The target is the bacterial endoribonuclease YbeY.

Target sequence: MGKVNFEITTTALKGTLPRVPFENIKRKILGDSYDLSLVLIGDTLGKRLNKEHKNKNAPTNVLSFPLAKSEGEIFLNVRRAQRDARKFGHTPHEHVAFLFIHGCLHLKGFAHSRKMEEEEELLLKKLLK

Starting binder sequence: MRELTERERRILELARGFLGFLQALKEEVEDDEELEELIEELMEDQAEFIVKVAESFGIKAYQ

Here is the predicted structure of the unmutated complex.
């Protein structure tokens, strides 16, 4: 088991973090050598970031910044994801994992497509047991 | 994807490092709810700064 190159930062409430296997998901999608930073943000920042995009296609609960070929940063509003889960037919735990998978797939190079949607569902079932 | 300059990479590395330092500070005071909330506000502002800096360098976020 080598170096994972994965850090998680929490800016919002600390206590009740979801037990999503973030590290395993990151490793399976992006590999050990990809340098990923995950920032779990709260609703205040999530709303501000959302307002900067007038034409929203979907809830902006996740933003993925491809900083270099093998380096990226993901910002994820955990509490909003948990509250939105029912709309997507997910448990709160599943939806947080789903959005993290979504962000990782974008950094891997997926464009928004049916292929990406199929991959998201496959990975959710496989990695969230 | 746009390649960051060496200077841009250093700026982002410093900004991300500062967010990590704020997290360490938050962990030190986690038993003080009022102080923890103040630090969380600083961390939210720093996270927003990182986003805006990345965007100003031309990095387009995926949603």
């Amino acid at each position: 088991m080598g170096k994972v190159n994965f850090e998680i930062t929490t800016t919002a409430l600390k206590g009740t973090l979801p037990r999503v296997p973030f590290e395993n998901i990151k490793r399976k999608i992006l590999g050990d050598s990809y340098d990923l930073s995950l920032v779990l943000i709260g609703d205040t920042l999530g709303k501000r970031l959302n307002k900067e995009h007038k034409n929203k296609n979907a809830p902006t609960n996740v933003l993925s910044f491809p900083l270099a070929k093998s380096e990226g940063e993901i910002f994820l509003n955990v509490r909003r994801a948990q509250r939105d889960a029912r709309k997507f037919g997910h448990t709160p735990h599943e939806h947080v994992a789903f959005l993290f998978i979504h962000g990782c797939l974008h950094l891997k190079g997926f464009a928004h497509s049916r292929k990406m949607e199929e991959e998201e569902e496959l990975l959710l079932k496989k990695l969230l047991k | 994807m746009r390649e960051l300059t060496e200077r841009e990479r250093r700026i982002l590395e410093l900004a991300r490092g500062f967010l990590g330092f704020l997290q360490a500070l938050k962990e030190e005071v986690e038993d003080d709810e009022e102080l923890e909330e103040l630090i969380e506000e600083l961390m939210e502002d720093q996270a927003e700064f990182i986003v805006k800096v990345a965007e100003s360098f031309g990095i387009k976020a995926y949603q």

All structures and binding effects here are model predictions, and experiments might show something different.

The first candidate carries E36Q, in the binder's second helix, where Glu36 only grazes the target's Lys14. The variant should bind about as well as the starting design, which remains the best design so far. Gln36 makes no steady contact with the target, so the lost negative charge was probably contributing little.

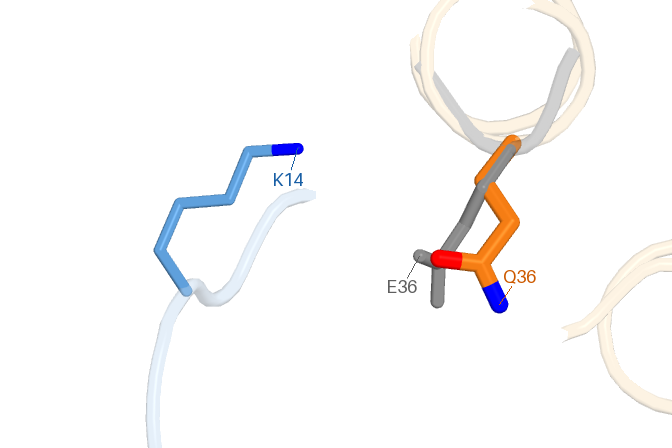
E36Q beside the target's Lys14, with the old side chain in gray, the new one in orange and target residues in blue. Throughout, dashed lines are the polar contacts of just the one model drawn; the discussion ignores those that don't recur across predictions.

Next is I59V, in the loop that ends the binder, where Ile59 rests against the target's Phe65, Pro66 and Leu67. The prediction is that binding stays flat, and Ile59 is kept. Valine, one carbon smaller, reaches the same residues, which may be why it serves equally well. Elsewhere, a salt bridge between the binder's Lys52 and the target's Glu52 disappears.

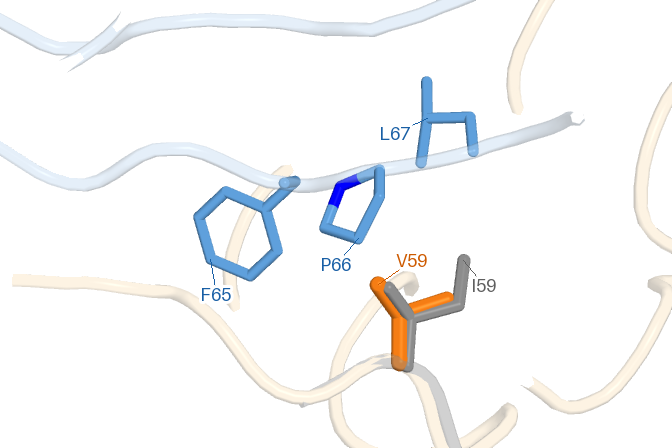
I59V with the target's Phe65, Pro66 and Leu67.

E48L replaces a second-helix glutamate that lies against the target's Leu45 and Arg48, forms a salt bridge with that arginine, and sits near the like charge of Glu52. The variant's affinity is estimated to be lower than that of the best design so far, so it is dropped. Leu48 only brushes the target's Arg48, Leu49 and Glu52. The binder's Gln23 and Glu44 also lose hydrogen bonds to Ile8 and Thr11, and its Met43 leaves Thr11. Leucine seems to give up the salt bridge without supplying close packing in return.

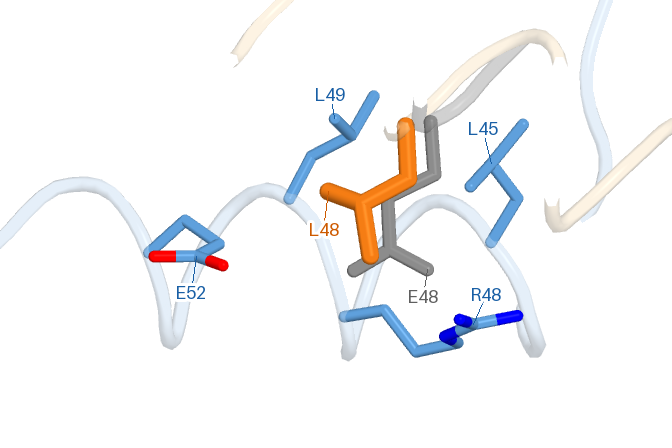
E48L with the target's Leu45, Arg48, Leu49 and Glu52.

Further along that helix, V51I changes a valine nestled against the target's Leu49, Phe65 and Phe75. The modelled complex holds together more tightly, and this becomes the best design so far. Ile51 has the same partners as valine. Its extra carbon probably fills the space among these hydrophobic side chains more completely, burying more nonpolar surface.

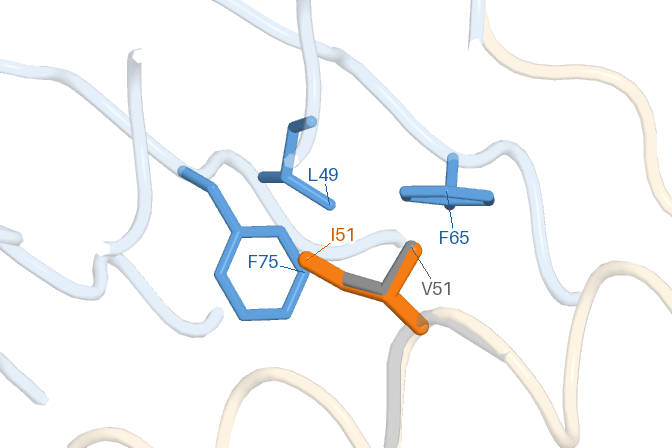
V51I with the target's Leu49, Phe65 and Phe75.

With Ile51 in place, A61E alters a residue of the end loop, where alanine touches the target's Leu63 and Phe65. This candidate should bind as well as the best design so far, and it is not adopted. Glu61 hydrogen-bonds to the target's His53 and lies against His53 and Phe65, but no longer meets Leu63. The binder's Gln63 gains a backbone hydrogen bond to His112, while its Tyr62 stops packing against Ser64. The gains and losses may simply cancel.

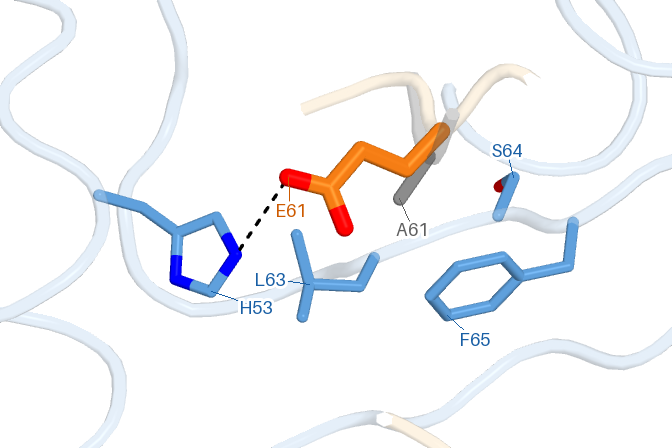
A61E with the target's His53, Leu63, Ser64 and Phe65.

I59V now returns on the Ile51 background, where the binder's Ile59 contacts the target's Phe65 and Pro66. Predicted binding is level, so isoleucine stays. Val59 touches both residues and Leu67 too. Nearby, the binder's Gln63 gains a hydrogen bond to the backbone of His53, and its Tyr62 loses its packing on Ser64. The loop appears to accommodate either branched side chain with small adjustments.

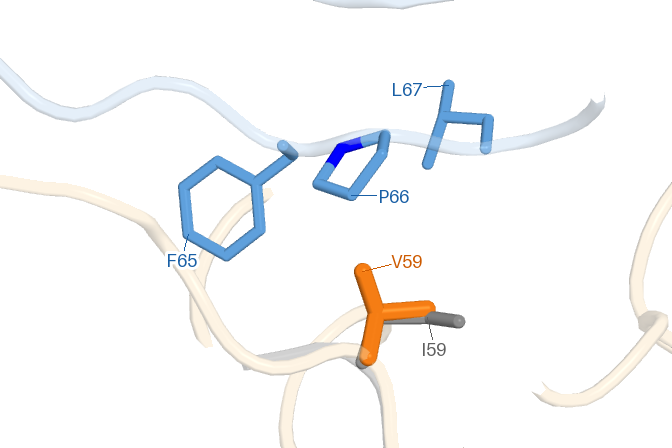
I59V with the target's Phe65, Pro66 and Leu67.

E44F takes us back to the second helix. The binder's Glu44 hydrogen-bonds to the target's Thr11 and to the backbone of Gly42 and Leu45, and it packs against Thr11, Ala12 and Leu45. Estimated affinity falls far below that of the best design so far, and the substitution is discarded. Phe44 contacts Thr11, Ala12 and Thr44 but makes none of the hydrogen bonds, and the binder's Glu40 loses touch with Thr11. A carboxylate is well suited to accepting hydrogen bonds from a hydroxyl and from exposed backbone amides. A phenyl ring cannot take over that job, and likely leaves those groups short of partners.

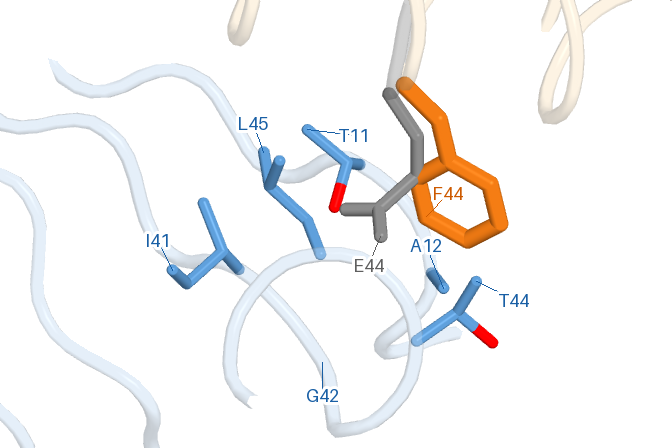
E44F with the target's Thr11, Ala12, Ile41, Gly42, Thr44 and Leu45.

E44M puts a slimmer, flexible side chain in place of the same glutamate, with its hydrogen bonds to the target's Thr11, Gly42 and Leu45. This complex is predicted to be weaker than that of the best design so far, though by less than with phenylalanine, and Glu44 stays. Met44 touches only the target's Thr44. The binder's Asp45 picks up a salt bridge to Arg48, while its Glu40 and Glu48 lose their packing on Thr11 and Arg48, respectively. Since two differently shaped nonpolar residues both fall short, the missing hydrogen bonds are the likely common cause, with the rigid ring perhaps adding a poor fit.

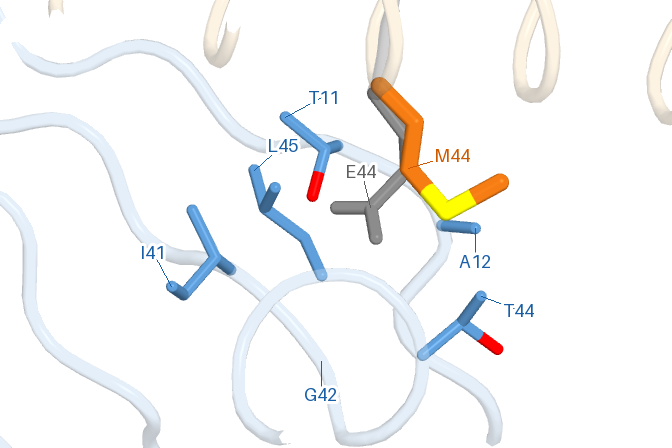
E44M with the target's Thr11, Ala12, Ile41, Gly42, Thr44 and Leu45.

A54M lies one helical turn beyond the binder's Ile51, at an alanine that touches only the target's Phe65. The variant should bind more tightly, and it becomes the best design so far, carrying both Ile51 and Met54. Methionine keeps Phe65 and extends to Leu67 and Phe75. Its long, pliable side chain probably covers hydrophobic surface that alanine could not reach. The predicted gain comes even though the binder's Arg16 loses its salt bridge to Glu71 and its packing on Glu73.

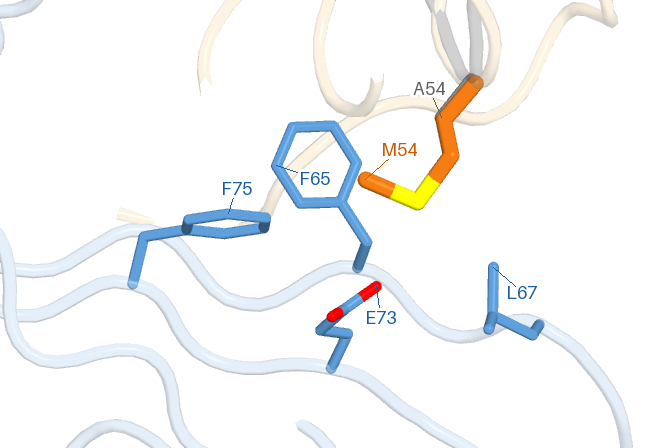
A54M with the target's Phe65, Leu67, Glu73 and Phe75.

A61E is tried on this new background, where the binder's Ala61 still sits against the target's Leu63 and Phe65. The forecast is no real change in binding, and alanine is retained. Glu61 again trades Leu63 for packing and a hydrogen bond with His53, while the binder's Ile59 and Tyr62 lose their packing on Pro66 and Ser64. The added hydrogen bond may be offset by looser packing along the loop.

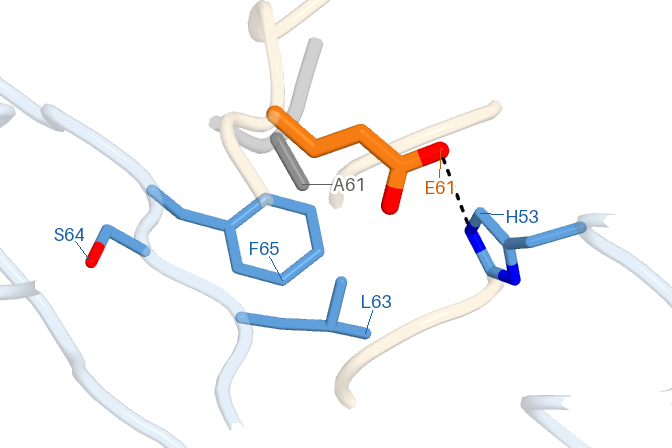
A61E with the target's His53, Leu63, Ser64 and Phe65.

E37D shortens a second-helix glutamate that has no steady contact with the target. Affinity is estimated to be close to that of the best design so far, so the substitution is left out. Asp37 does form a salt bridge with the target's Lys14. Charge pairs at the rim of an interface compete with water and often add little, which may be the case here.

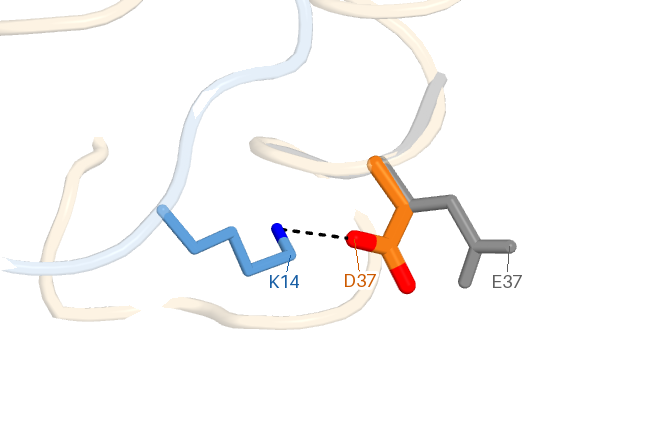
E37D with the target's Lys14.

I51V restores the binder's original valine, now alongside Met54, in place of the isoleucine that contacts the target's Leu49, Phe65 and Phe75. The complex is modelled as less tight than that of the best design so far, and Ile51 stays. Val51 reaches the same residues, while the binder's Lys26 loses a hydrogen bond to Thr10. Isoleucine is thus favored with or without Met54, suggesting that how fully a side chain fills this site matters even when its neighbors are unchanged.

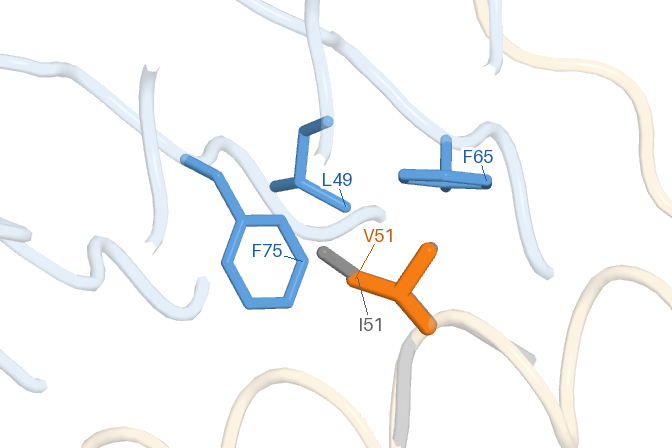
I51V with the target's Leu49, Phe65 and Phe75.

In the binder's first helix, R16K replaces an arginine that forms a salt bridge with the target's Glu73. The variant should match the best design so far in binding, and arginine is kept. Lys16 pairs with both Glu71 and Glu73 and packs against the latter, while the binder's Lys26 loses its hydrogen bond to Thr10. Either positive side chain seems adequate beside these acidic residues.

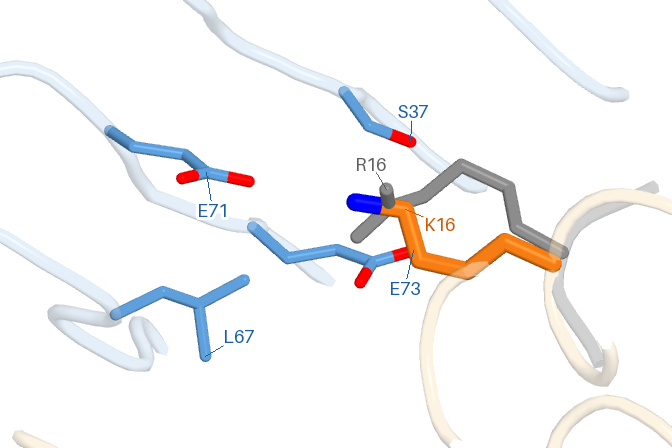
R16K with the target's Ser37, Leu67, Glu71 and Glu73.

K60E reverses a charge in the binder's end loop, where Lys60 only skims the target's Ser64, Phe65 and Pro66. Binding is predicted to hold steady, and the substitution is not carried forward. Glu60 skims the same residues. None of them is charged, which may explain the indifference to the sign of this side chain.

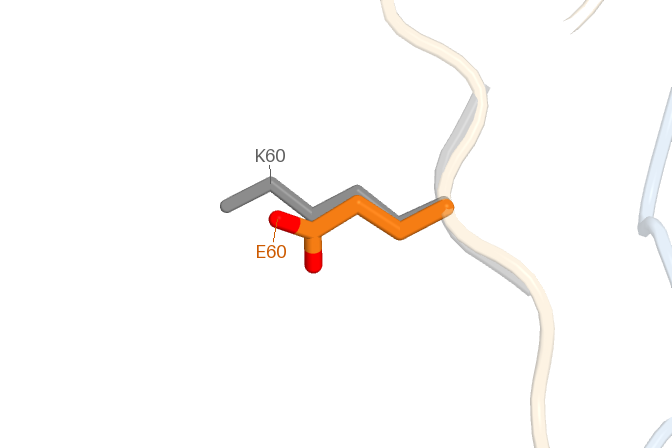
The K60E substitution, with no target residue near enough to be drawn.

E30S falls in the loop between the binder's helices, where Glu30 has no lasting contact with the target. Estimated affinity is about the same as for the best design so far, which stands. Ser30 makes no steady contact either, so this position probably lies outside the interface. The binder's Arg16 regains its salt bridge to Glu71, with no evident link to the substitution.

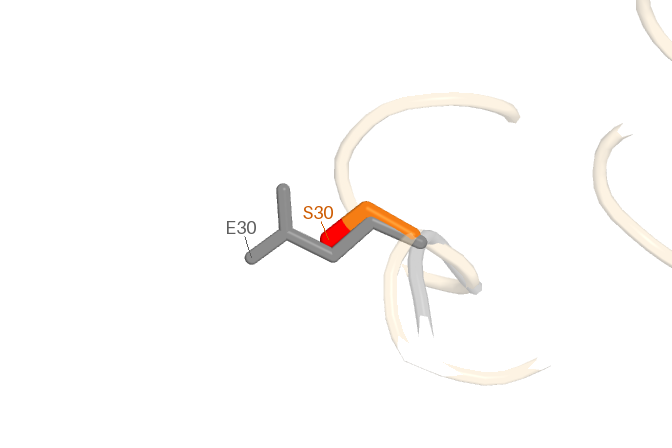
The E30S substitution, with no target residue within drawing range.

I59V is now tested with both Ile51 and Met54 present, the binder's Ile59 lying against the target's Phe65 and Pro66. The predicted complex is as tight as that of the best design so far, and Ile59 remains. Val59 adds Leu67, which the binder's Leu4 now also touches, while its Tyr62 loses packing on Ser64. Unlike position 51, this site seems to make no use of isoleucine's extra carbon.

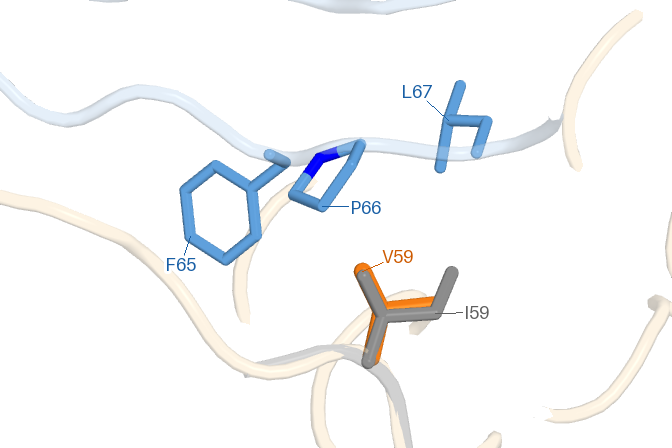
I59V with the target's Phe65, Pro66 and Leu67.

E48F revisits the binder glutamate that packs against the target's Leu45 and Arg48, pairs with that arginine and lies near Glu52. The variant should bind about as well as the best design so far, so Glu48 is kept. Phe48 has no salt bridge, but it spreads across Leu45, Arg48, Leu49 and Glu52 and removes the like-charge pairing. Its broad ring probably makes up in packing what it loses in charge attraction, which the smaller leucine apparently could not do.

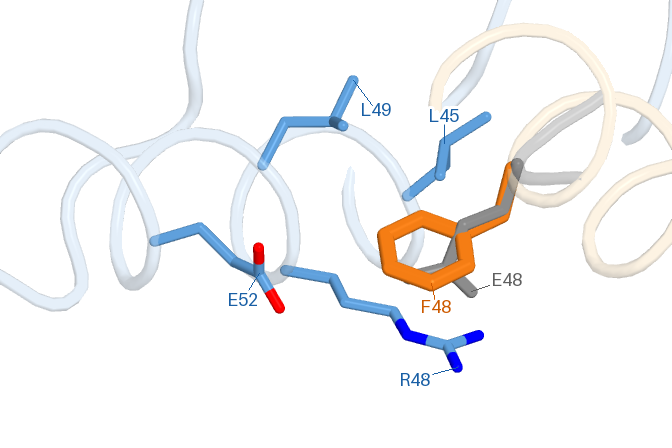
E48F with the target's Leu45, Arg48, Leu49 and Glu52.

The best design overall carries V51I and A54M. It is predicted to bind more tightly than the starting design, and its interface is modelled with confidence.

Final binder sequence: MRELTERERRILELARGFLGFLQALKEEVEDDEELEELIEELMEDQAEFIIKVMESFGIKAYQ

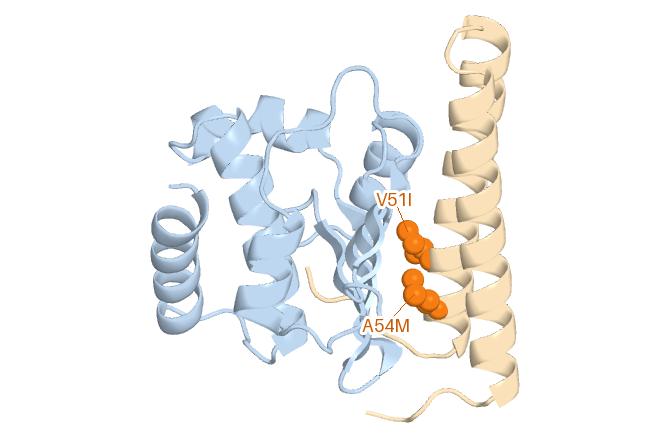
The whole final complex, with the target in pale blue, the binder in pale orange and the side chains that differ from the start as orange spheres.

The predictions favor a binder that fills the hydrophobic patch formed by the target's Leu49, Phe65, Leu67 and Phe75, with isoleucine rather than valine at binder position 51 and methionine rather than alanine at 54. They also favor glutamate at 44, hydrogen-bonded to the target's Thr11 and the backbone of Gly42 and Leu45. Position 48 can use either glutamate's salt bridge to the target's Arg48 or phenylalanine's broad packing.

Other binder positions allow more choice: arginine or lysine at 16, isoleucine or valine at 59, and alanine or glutamate at 61. The substitutions tried at 30, 36, 37 and 60 make little predicted difference. The binder's Leu19, Gln23 and Lys26 sit against the target's Thr9 to Thr11, and its Tyr62 makes a backbone hydrogen bond with Ser64, but these positions are untested. The changes the predictions argue against are shrinking position 51, placing leucine at 48 and, above all, replacing Glu44 with a nonpolar side chain.